# Fitting a minibinder to a bacterial retroviral aspartyl protease

Exposed beta strands pose a double chemical problem. Their backbones offer hydrogen bonds that demand precise alignment, while their side chains mix greasy groups that favor burial with charges that are costly to take out of water. A 91-residue minibinder faces such a surface on a bacterial retroviral aspartyl protease, whose sequence here may be just one domain of the protein.

Target: MPYIPIRLLNNTRLAERVVLVDTSATVNVMPYPLGVELGFTWNDSKAIIPLGGNVRSLAIPISMTGVIGNLDPTELIFAWAGNNIPPLLLGQLNFFQEFHVCFYQNQNYFEIASK

Starting binder: NRFRMSFEESEILKEAFELAEREGKKEVRRKLGLEDFLLMFKDHPYEFKDGKMYLTILAVVEKDGEIKARLRISIEHDIKTGKVEIKIEFL

Predicted complex (target, then binder):
């Protein structure tokens, strides 16, 4: 599984996590406790993004800066879940729009580069 | 610039972060008597060298908007044997 270390920054709030790079995820997804840690406030009226599978909830779009290794800091938009069911995921909108991702499965590694 | 990681290194780091969170929270509850708090990872230098992974997490314990403690969580994973050692220090 392609897990990567990532630094997430919202204003003065900072969190270091390992995130899954998931080619099957349509959006970036963030579990509820992490959004709270980053200083976001949950408001049901803003929960407009349907999450499927085991999550079965509406999520709030939130924006923050993500930093991966020595790559340039990049704005990431997460579907912030109202529960702790989903893992932290990077998906098609918007991670794969901002980065090139190459999987070298026969050599057992992967690479990420800024576009 | 490129970021490169093997799938094995990726899994080892993921497991190490999970261990640090689990054991870090447990140690905070034991030493400080806190139950409802955030354990926030602020830095995580890591290195894969000589068949081992070294991870140092600098963490902050926050409750009710106040910092209650700072921790250094050190993890060493011997890739060949699978042996994992963890040390938690209150700073």

Every structure here is computed, and every verdict on binding comes from a predicted interface, not a measurement.

The binder's first strand pairs with the backbone of target Phe110 and Ile112, and its second with that of target Glu16. Its first helix lies across the target's N-terminal stretch. Each step alters the best design so far, called the reference. Target residues are always marked as such, and all others belong to the binder.

## Step 1

What happens when aspartate 43, in the second strand, changes to glutamate?

Prediction: The modelled interface holds about level, and the starting design remains the reference.

Asp43 forms a salt bridge with target Arg7 but sits near the like charge of target Glu16. The longer Glu43 loses the bridge and only grazes that target glutamate. Lost attraction and relieved repulsion may cancel.

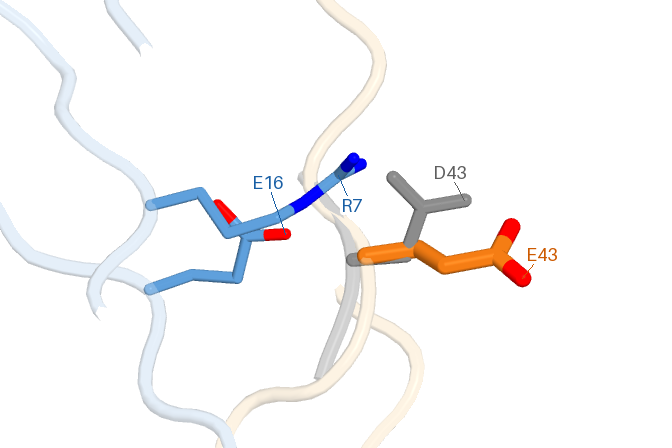
Aspartate 43 to glutamate beside target Arg7 and Glu16, with the old side chain gray, the new one orange and target residues blue. These views use one predicted model apiece and draw its polar contacts as dashes; the text goes by what most predictions agree on, which may be fewer bonds.

## Step 2

What about glutamate 11 to leucine in the first helix, with tyrosine 46 to glutamate in the third strand?

Prediction: The design is predicted to bind about as well, and neither change is kept.

Glu11 gives up a hydrogen bond to the backbone of target Met1 and contact with target Tyr3, as does neighboring Ser10. Position 46 lets go of target Pro5. These contacts appear dispensable, at least in this combination.

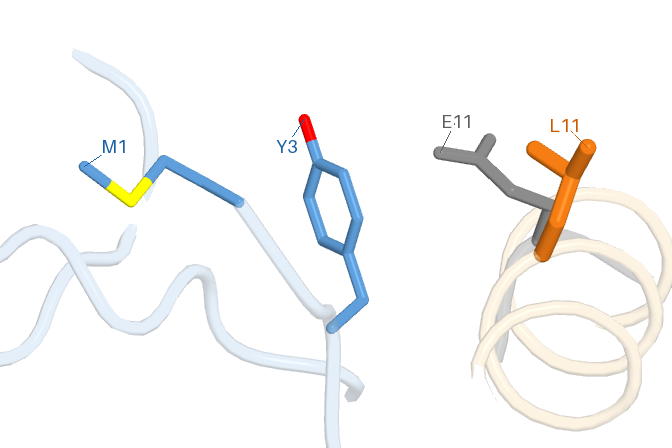
Glutamate 11 to leucine, with target Met1 and Tyr3.

## Step 3

How does the design respond to phenylalanine 41 to leucine in the second strand, plus glutamate 62 to aspartate in the fourth?

Prediction: It is a poorer predicted binder, so the reference stands.

Leu41 keeps the backbone hydrogen bond to target Glu16 but no longer rests against that residue. The shorter Asp62 loses the salt bridge to target Arg13, and His44 slips off target Pro5. Either change could be responsible.

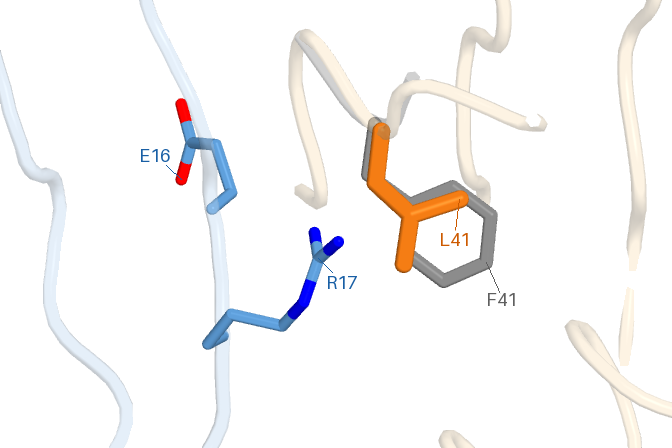
Phenylalanine 41 to leucine, near target Glu16 and Arg17.

## Step 4

What follows from arginine 2 to proline in the opening loop, together with leucine 38 to methionine in the second strand?

Prediction: The modelled interface improves, and both changes enter the reference.

Arg2 forms a salt bridge with target Glu111, whereas Pro2 simply leans against it. Leu38 hardly reaches target Arg13 and Glu37, but the longer, unbranched Met38 settles against the latter. Proline may stiffen the loop and methionine may add useful packing, though this step cannot separate the two.

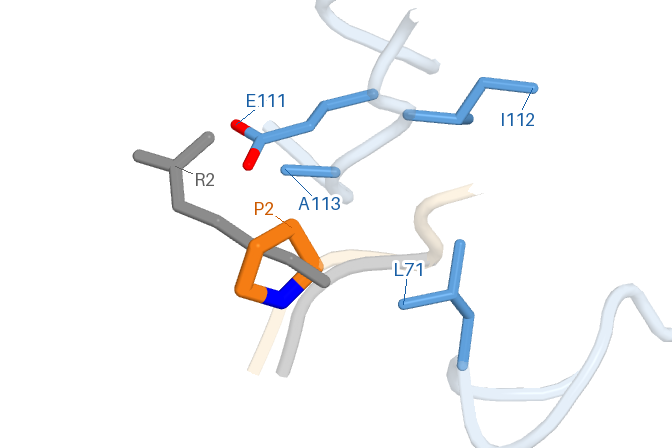
Arginine 2 to proline, with target Leu71, Glu111, Ile112 and Ala113.

## Step 5

What is the effect of phenylalanine 3 to leucine, in the first strand?

Prediction: The modelled interaction gets weaker, and Phe3 stays.

The ring nestles among target Ile4, Pro5, Ile68, Gly69, Leu71 and Ile112. Leucine retains only the packing against target Ile4 and the backbone hydrogen bond to target Ile112. Met5 also shifts from target Pro5 to target Ile4. Leucine is hydrophobic too, but it seems too small to span this patch.

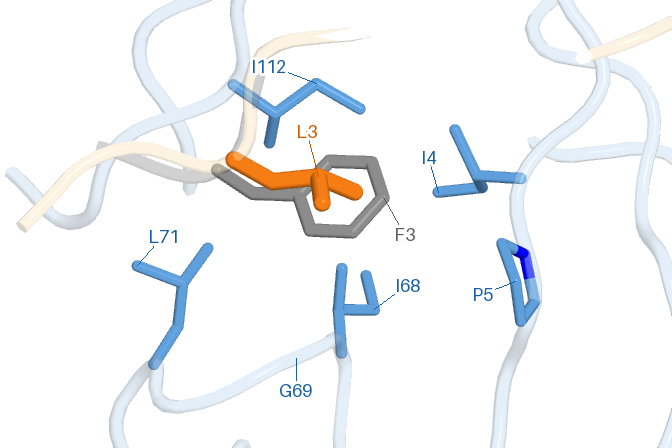
Phenylalanine 3 to leucine, among target Ile4, Pro5, Ile68, Gly69, Leu71 and Ile112.

## Step 6

How does histidine 44 to arginine fare, in the loop after the second strand?

Prediction: This is a better predicted binder, and it becomes the reference.

Both side chains lie against target Pro5 and Glu16, but arginine turns a hydrogen bond with that glutamate into a salt bridge. Histidine is mostly uncharged at neutral pH, so the gain plausibly comes from adding a dependable positive charge while preserving the packing.

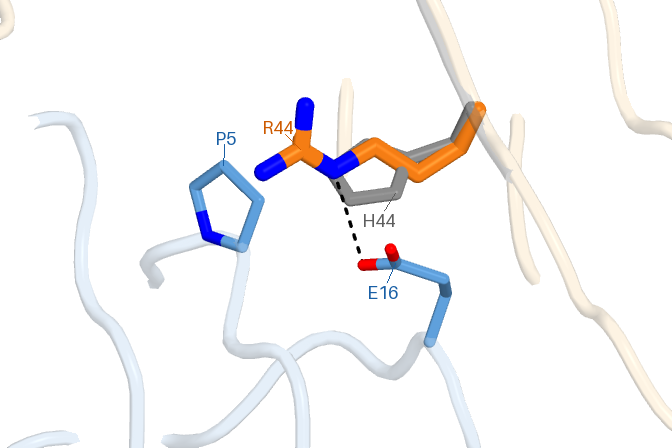
Histidine 44 to arginine, beside target Pro5 and Glu16.

## Step 7

What comes of pairing methionine 5 to histidine, in the first strand, with arginine 44 to leucine?

Prediction: The modelled interface deteriorates, and both changes are dropped.

His5 keeps its backbone hydrogen bond and packing with target Phe110, but both altered residues leave target Pro5. Leu44 touches target Glu16 with no charge to offer it. Elsewhere, Phe41 stops packing against that glutamate and Leu13 gains target Val18. Given step 6, the missing salt bridge is a reasonable suspect, although the polar histidine may contribute.

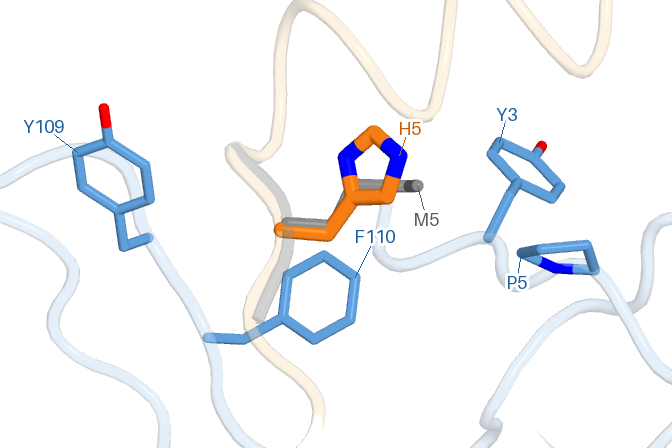
Methionine 5 to histidine, with target Tyr3, Pro5, Tyr109 and Phe110.

## Step 8

What if serine 10, in the first helix, changes to glutamine?

Prediction: The design is predicted to bind worse, so Ser10 is retained.

Serine hydrogen-bonds to the backbone of target Met1 and Tyr3. Glutamine keeps only the second bond, and its packing shifts from target Tyr3 to target Pro2 while still including target Phe110. Glu11 loses its contacts, and Lys14 parts from target Val18. The larger side chain may nudge the helix out of its close fit.

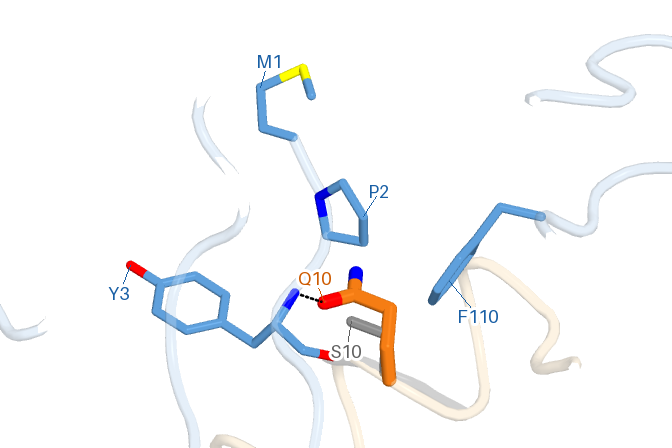
Serine 10 to glutamine, near target Met1, Pro2, Tyr3 and Phe110.

## Step 9

Where do glutamate 11 to lysine and phenylalanine 41 to valine leave the design?

Prediction: The modelled interaction weakens, and the reference is unchanged.

Val41 preserves the backbone bond and packing with target Glu16. Positions 10 and 11 shed the same contacts as in step 2, and Lys14 also loses target Val18. Since step 2 has little effect, the cost may lie in that extra loss, the reversed charge or the missing ring.

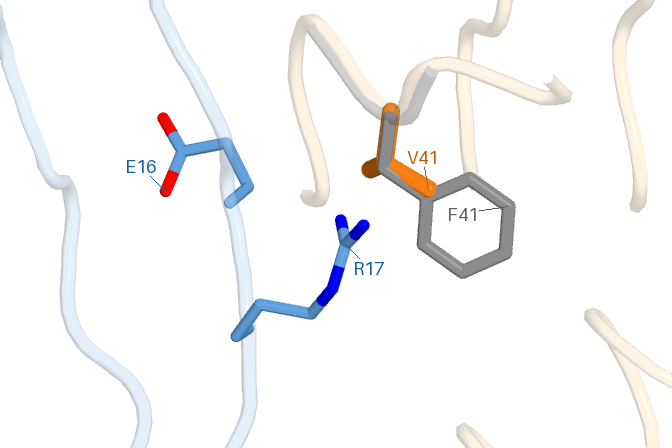
Phenylalanine 41 to valine, with target Glu16 and Arg17.

## Step 10

What does arginine 4 to lysine do in the first strand?

Prediction: Modelled binding is about the same, and Arg4 stays.

Lysine still lies along target Tyr109 and Glu111, but the salt bridge to the latter disappears. That bridge seems to add little, as is common where water competes for surface charges.

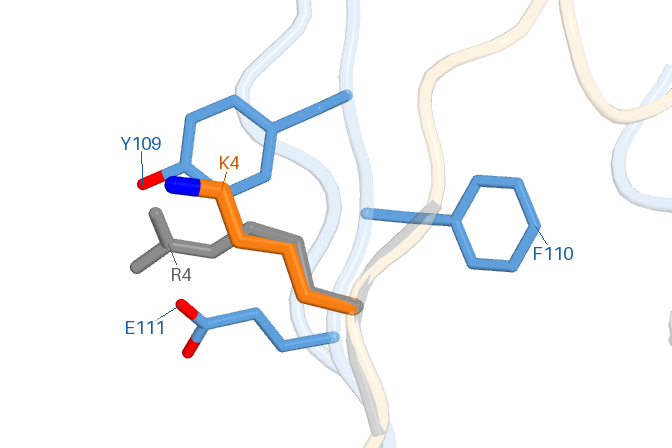
Arginine 4 to lysine, alongside target Tyr109, Phe110 and Glu111.

## Step 11

How do methionine 5 to valine and aspartate 43 to glutamine fare together?

Prediction: The result is a poorer predicted binder and is set aside.

Val5 holds on to target Phe110 but loses target Pro5, while Phe3 stops packing against target Ile112. Gln43 gives up the bridge to target Arg7, a loss tolerated in step 1. Short, branched valine may disturb the first strand's fit, but it is not tested alone.

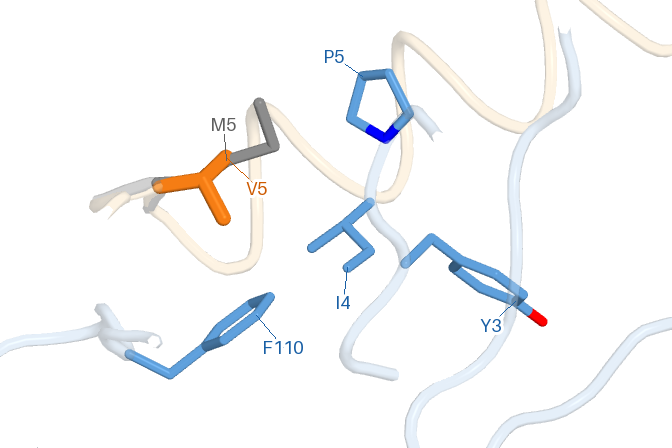
Methionine 5 to valine, with target Tyr3, Ile4, Pro5 and Phe110.

## Step 12

What about phenylalanine 7 to tyrosine in the first helix, with methionine 40 to proline in the second strand?

Prediction: The modelled interaction is about as strong as before, and neither change carries forward.

Tyr7 keeps the backbone bond to target Asn108, adds a hydrogen bond to target Gln105 and reaches target Met1 and Pro2, while leaving target Phe103. Pro40 touches target Glu37 just as methionine does. The new contacts may be worth little, or proline's awkward fit in strands may offset them.

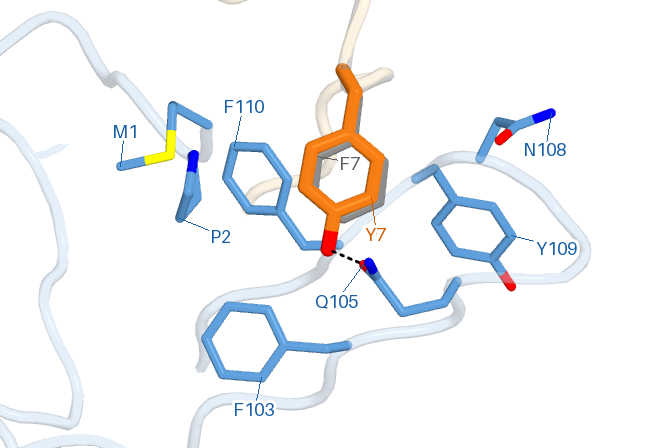
Phenylalanine 7 to tyrosine, among target residues including Phe103, Gln105, Asn108 and Phe110.

## Step 13

What happens when methionine 5 changes to leucine?

Prediction: The design is a comparable predicted binder, and the reference keeps Met5.

Leucine preserves the backbone bond and packing with target Phe110, trading target Pro5 for target Ile4. Losing that proline contact is therefore unlikely to explain steps 7 and 11 by itself. A sizeable nonpolar side chain can apparently find an alternative partner.

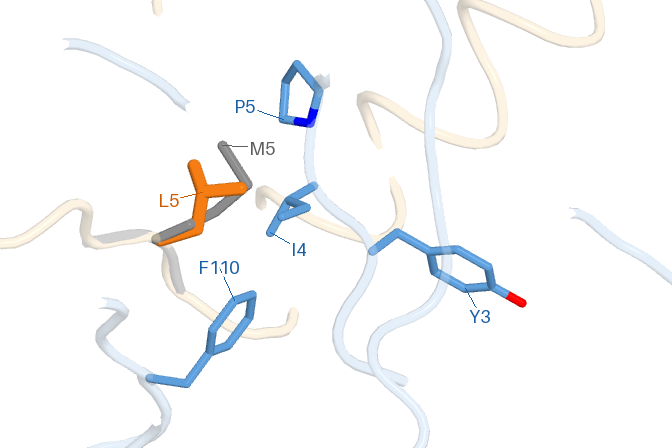
Methionine 5 to leucine, near target Tyr3, Ile4, Pro5 and Phe110.

## Step 14

What results from phenylalanine 3 to leucine combined with methionine 40 to tyrosine?

Prediction: The modelled interface deteriorates sharply, and the pair is discarded.

Leu3 again abandons most of the hydrophobic patch. Tyr40 still meets target Glu37, but Met38 loses that contact and Phe41 no longer rests against target Glu16. Pro2 moves from target Glu111 to target Ala113. The drop exceeds that of step 5, perhaps because both strands are now unsettled.

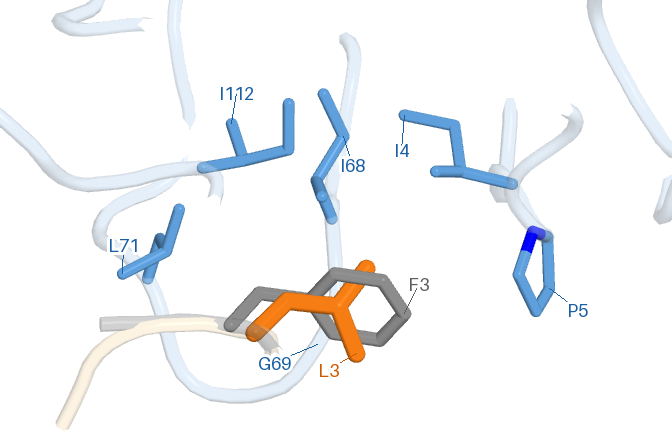
Phenylalanine 3 to leucine, with target residues including Ile4, Ile68, Leu71 and Ile112.

## Step 15

And what of phenylalanine 3 to leucine with phenylalanine 17 to tyrosine, in the first helix?

Prediction: This design is predicted to bind far worse than the reference, which stands.

Leu3 touches target Ile4 and Ile112 but misses the rest of the patch, and Pro2 leaves target Glu111. Tyr17 covers target Arg17 and Val18 just as phenylalanine does. The missing ring at position 3 probably contributes, but the contacts do not explain the size of the drop.

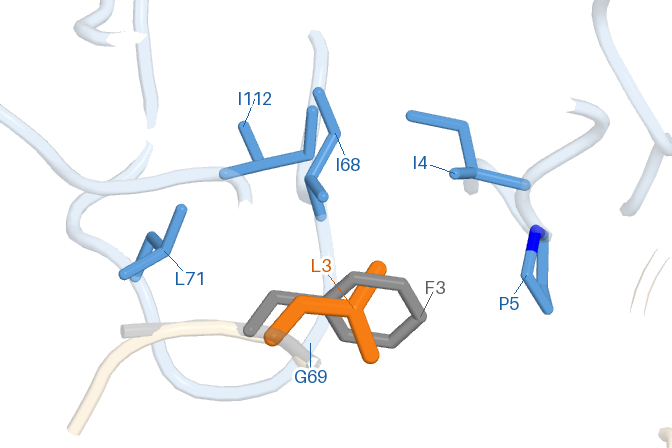
Phenylalanine 3 to leucine, beside target Ile4, Pro5, Ile68, Gly69, Leu71 and Ile112.

## Step 16

How does the design respond to leucine 13 to alanine, in the first helix?

Prediction: The modelled interaction gets much weaker, so Leu13 stays.

Leucine sits against target Pro5, whereas alanine merely brushes target Val18. Arg44 loses its contact with that same proline. The large effect suggests that Leu13 both covers nonpolar surface and supports the binder's surrounding structure, a role its contacts alone would understate.

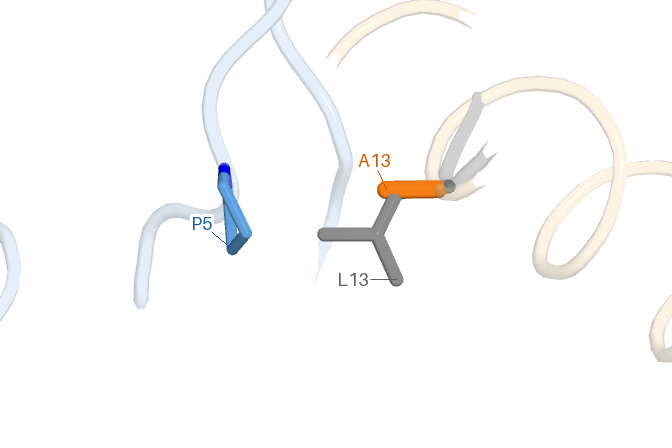
Leucine 13 to alanine, next to target Pro5.

## Step 17

What if proline 2 changes back to arginine?

Prediction: The modelled interface is about as good, and Pro2 remains.

The salt bridge to target Glu111 returns in place of simple packing. Because undoing this half of step 4 makes little difference, Met38 looks the likelier source of that gain, although the comparison now includes Arg44.

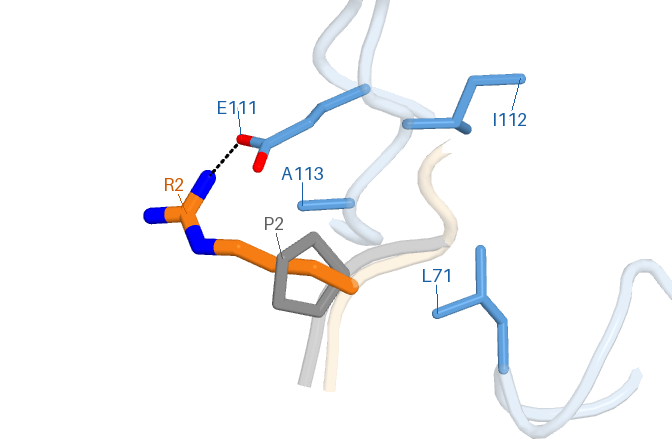
Proline 2 to arginine, with target Leu71, Glu111, Ile112 and Ala113.

## Step 18

What is the effect of proline 2 to lysine?

Prediction: Expected binding holds roughly steady, and the reference is retained.

Like arginine, lysine replaces proline's packing against target Glu111 with a salt bridge. Near the end of a chain, the attraction may barely repay the cost of holding a flexible side chain still.

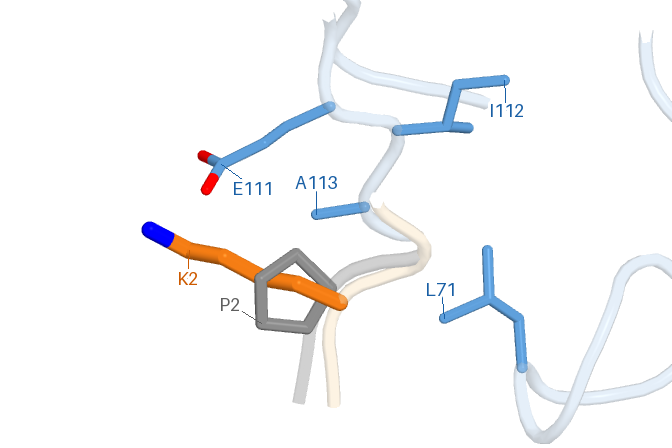
Proline 2 to lysine, near target Leu71, Glu111, Ile112 and Ala113.

## What this target wants from a binder

The best design is the reference from step 6, carrying arginine 2 to proline, leucine 38 to methionine and histidine 44 to arginine. It is a far better predicted binder than the start, and its interface is modelled with confidence.

Final binder: NPFRMSFEESEILKEAFELAEREGKKEVRRKLGLEDFMLMFKDRPYEFKDGKMYLTILAVVEKDGEIKARLRISIEHDIKTGKVEIKIEFL

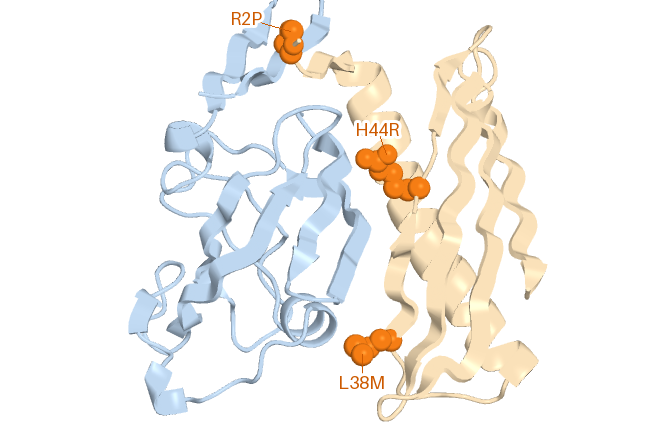
The whole final complex, with the target pale blue, the binder pale orange and side chains that differ from the start as orange spheres.

The predictions favor backbone pairing along both target strands, supported by well-fitted nonpolar side chains. The clearest cases are the aromatic Phe3, spanning the patch around target Ile4, Leu71 and Ile112, and the bulky Leu13 over target Pro5. Position 5 accepts methionine or leucine against target Phe110, and methionine probably helps at position 38.

Among polar groups, they favor a small hydrogen-bonding serine at position 10 and arginine at position 44, facing target Glu16. Individual salt bridges to target Arg7 and Glu111 appear optional.

They argue against shrinking Phe3 or Leu13, or enlarging Ser10. More tentatively, since these changes come only in pairs, they also disfavor histidine or valine at position 5, leucine at position 44 and removal of the ring at position 41.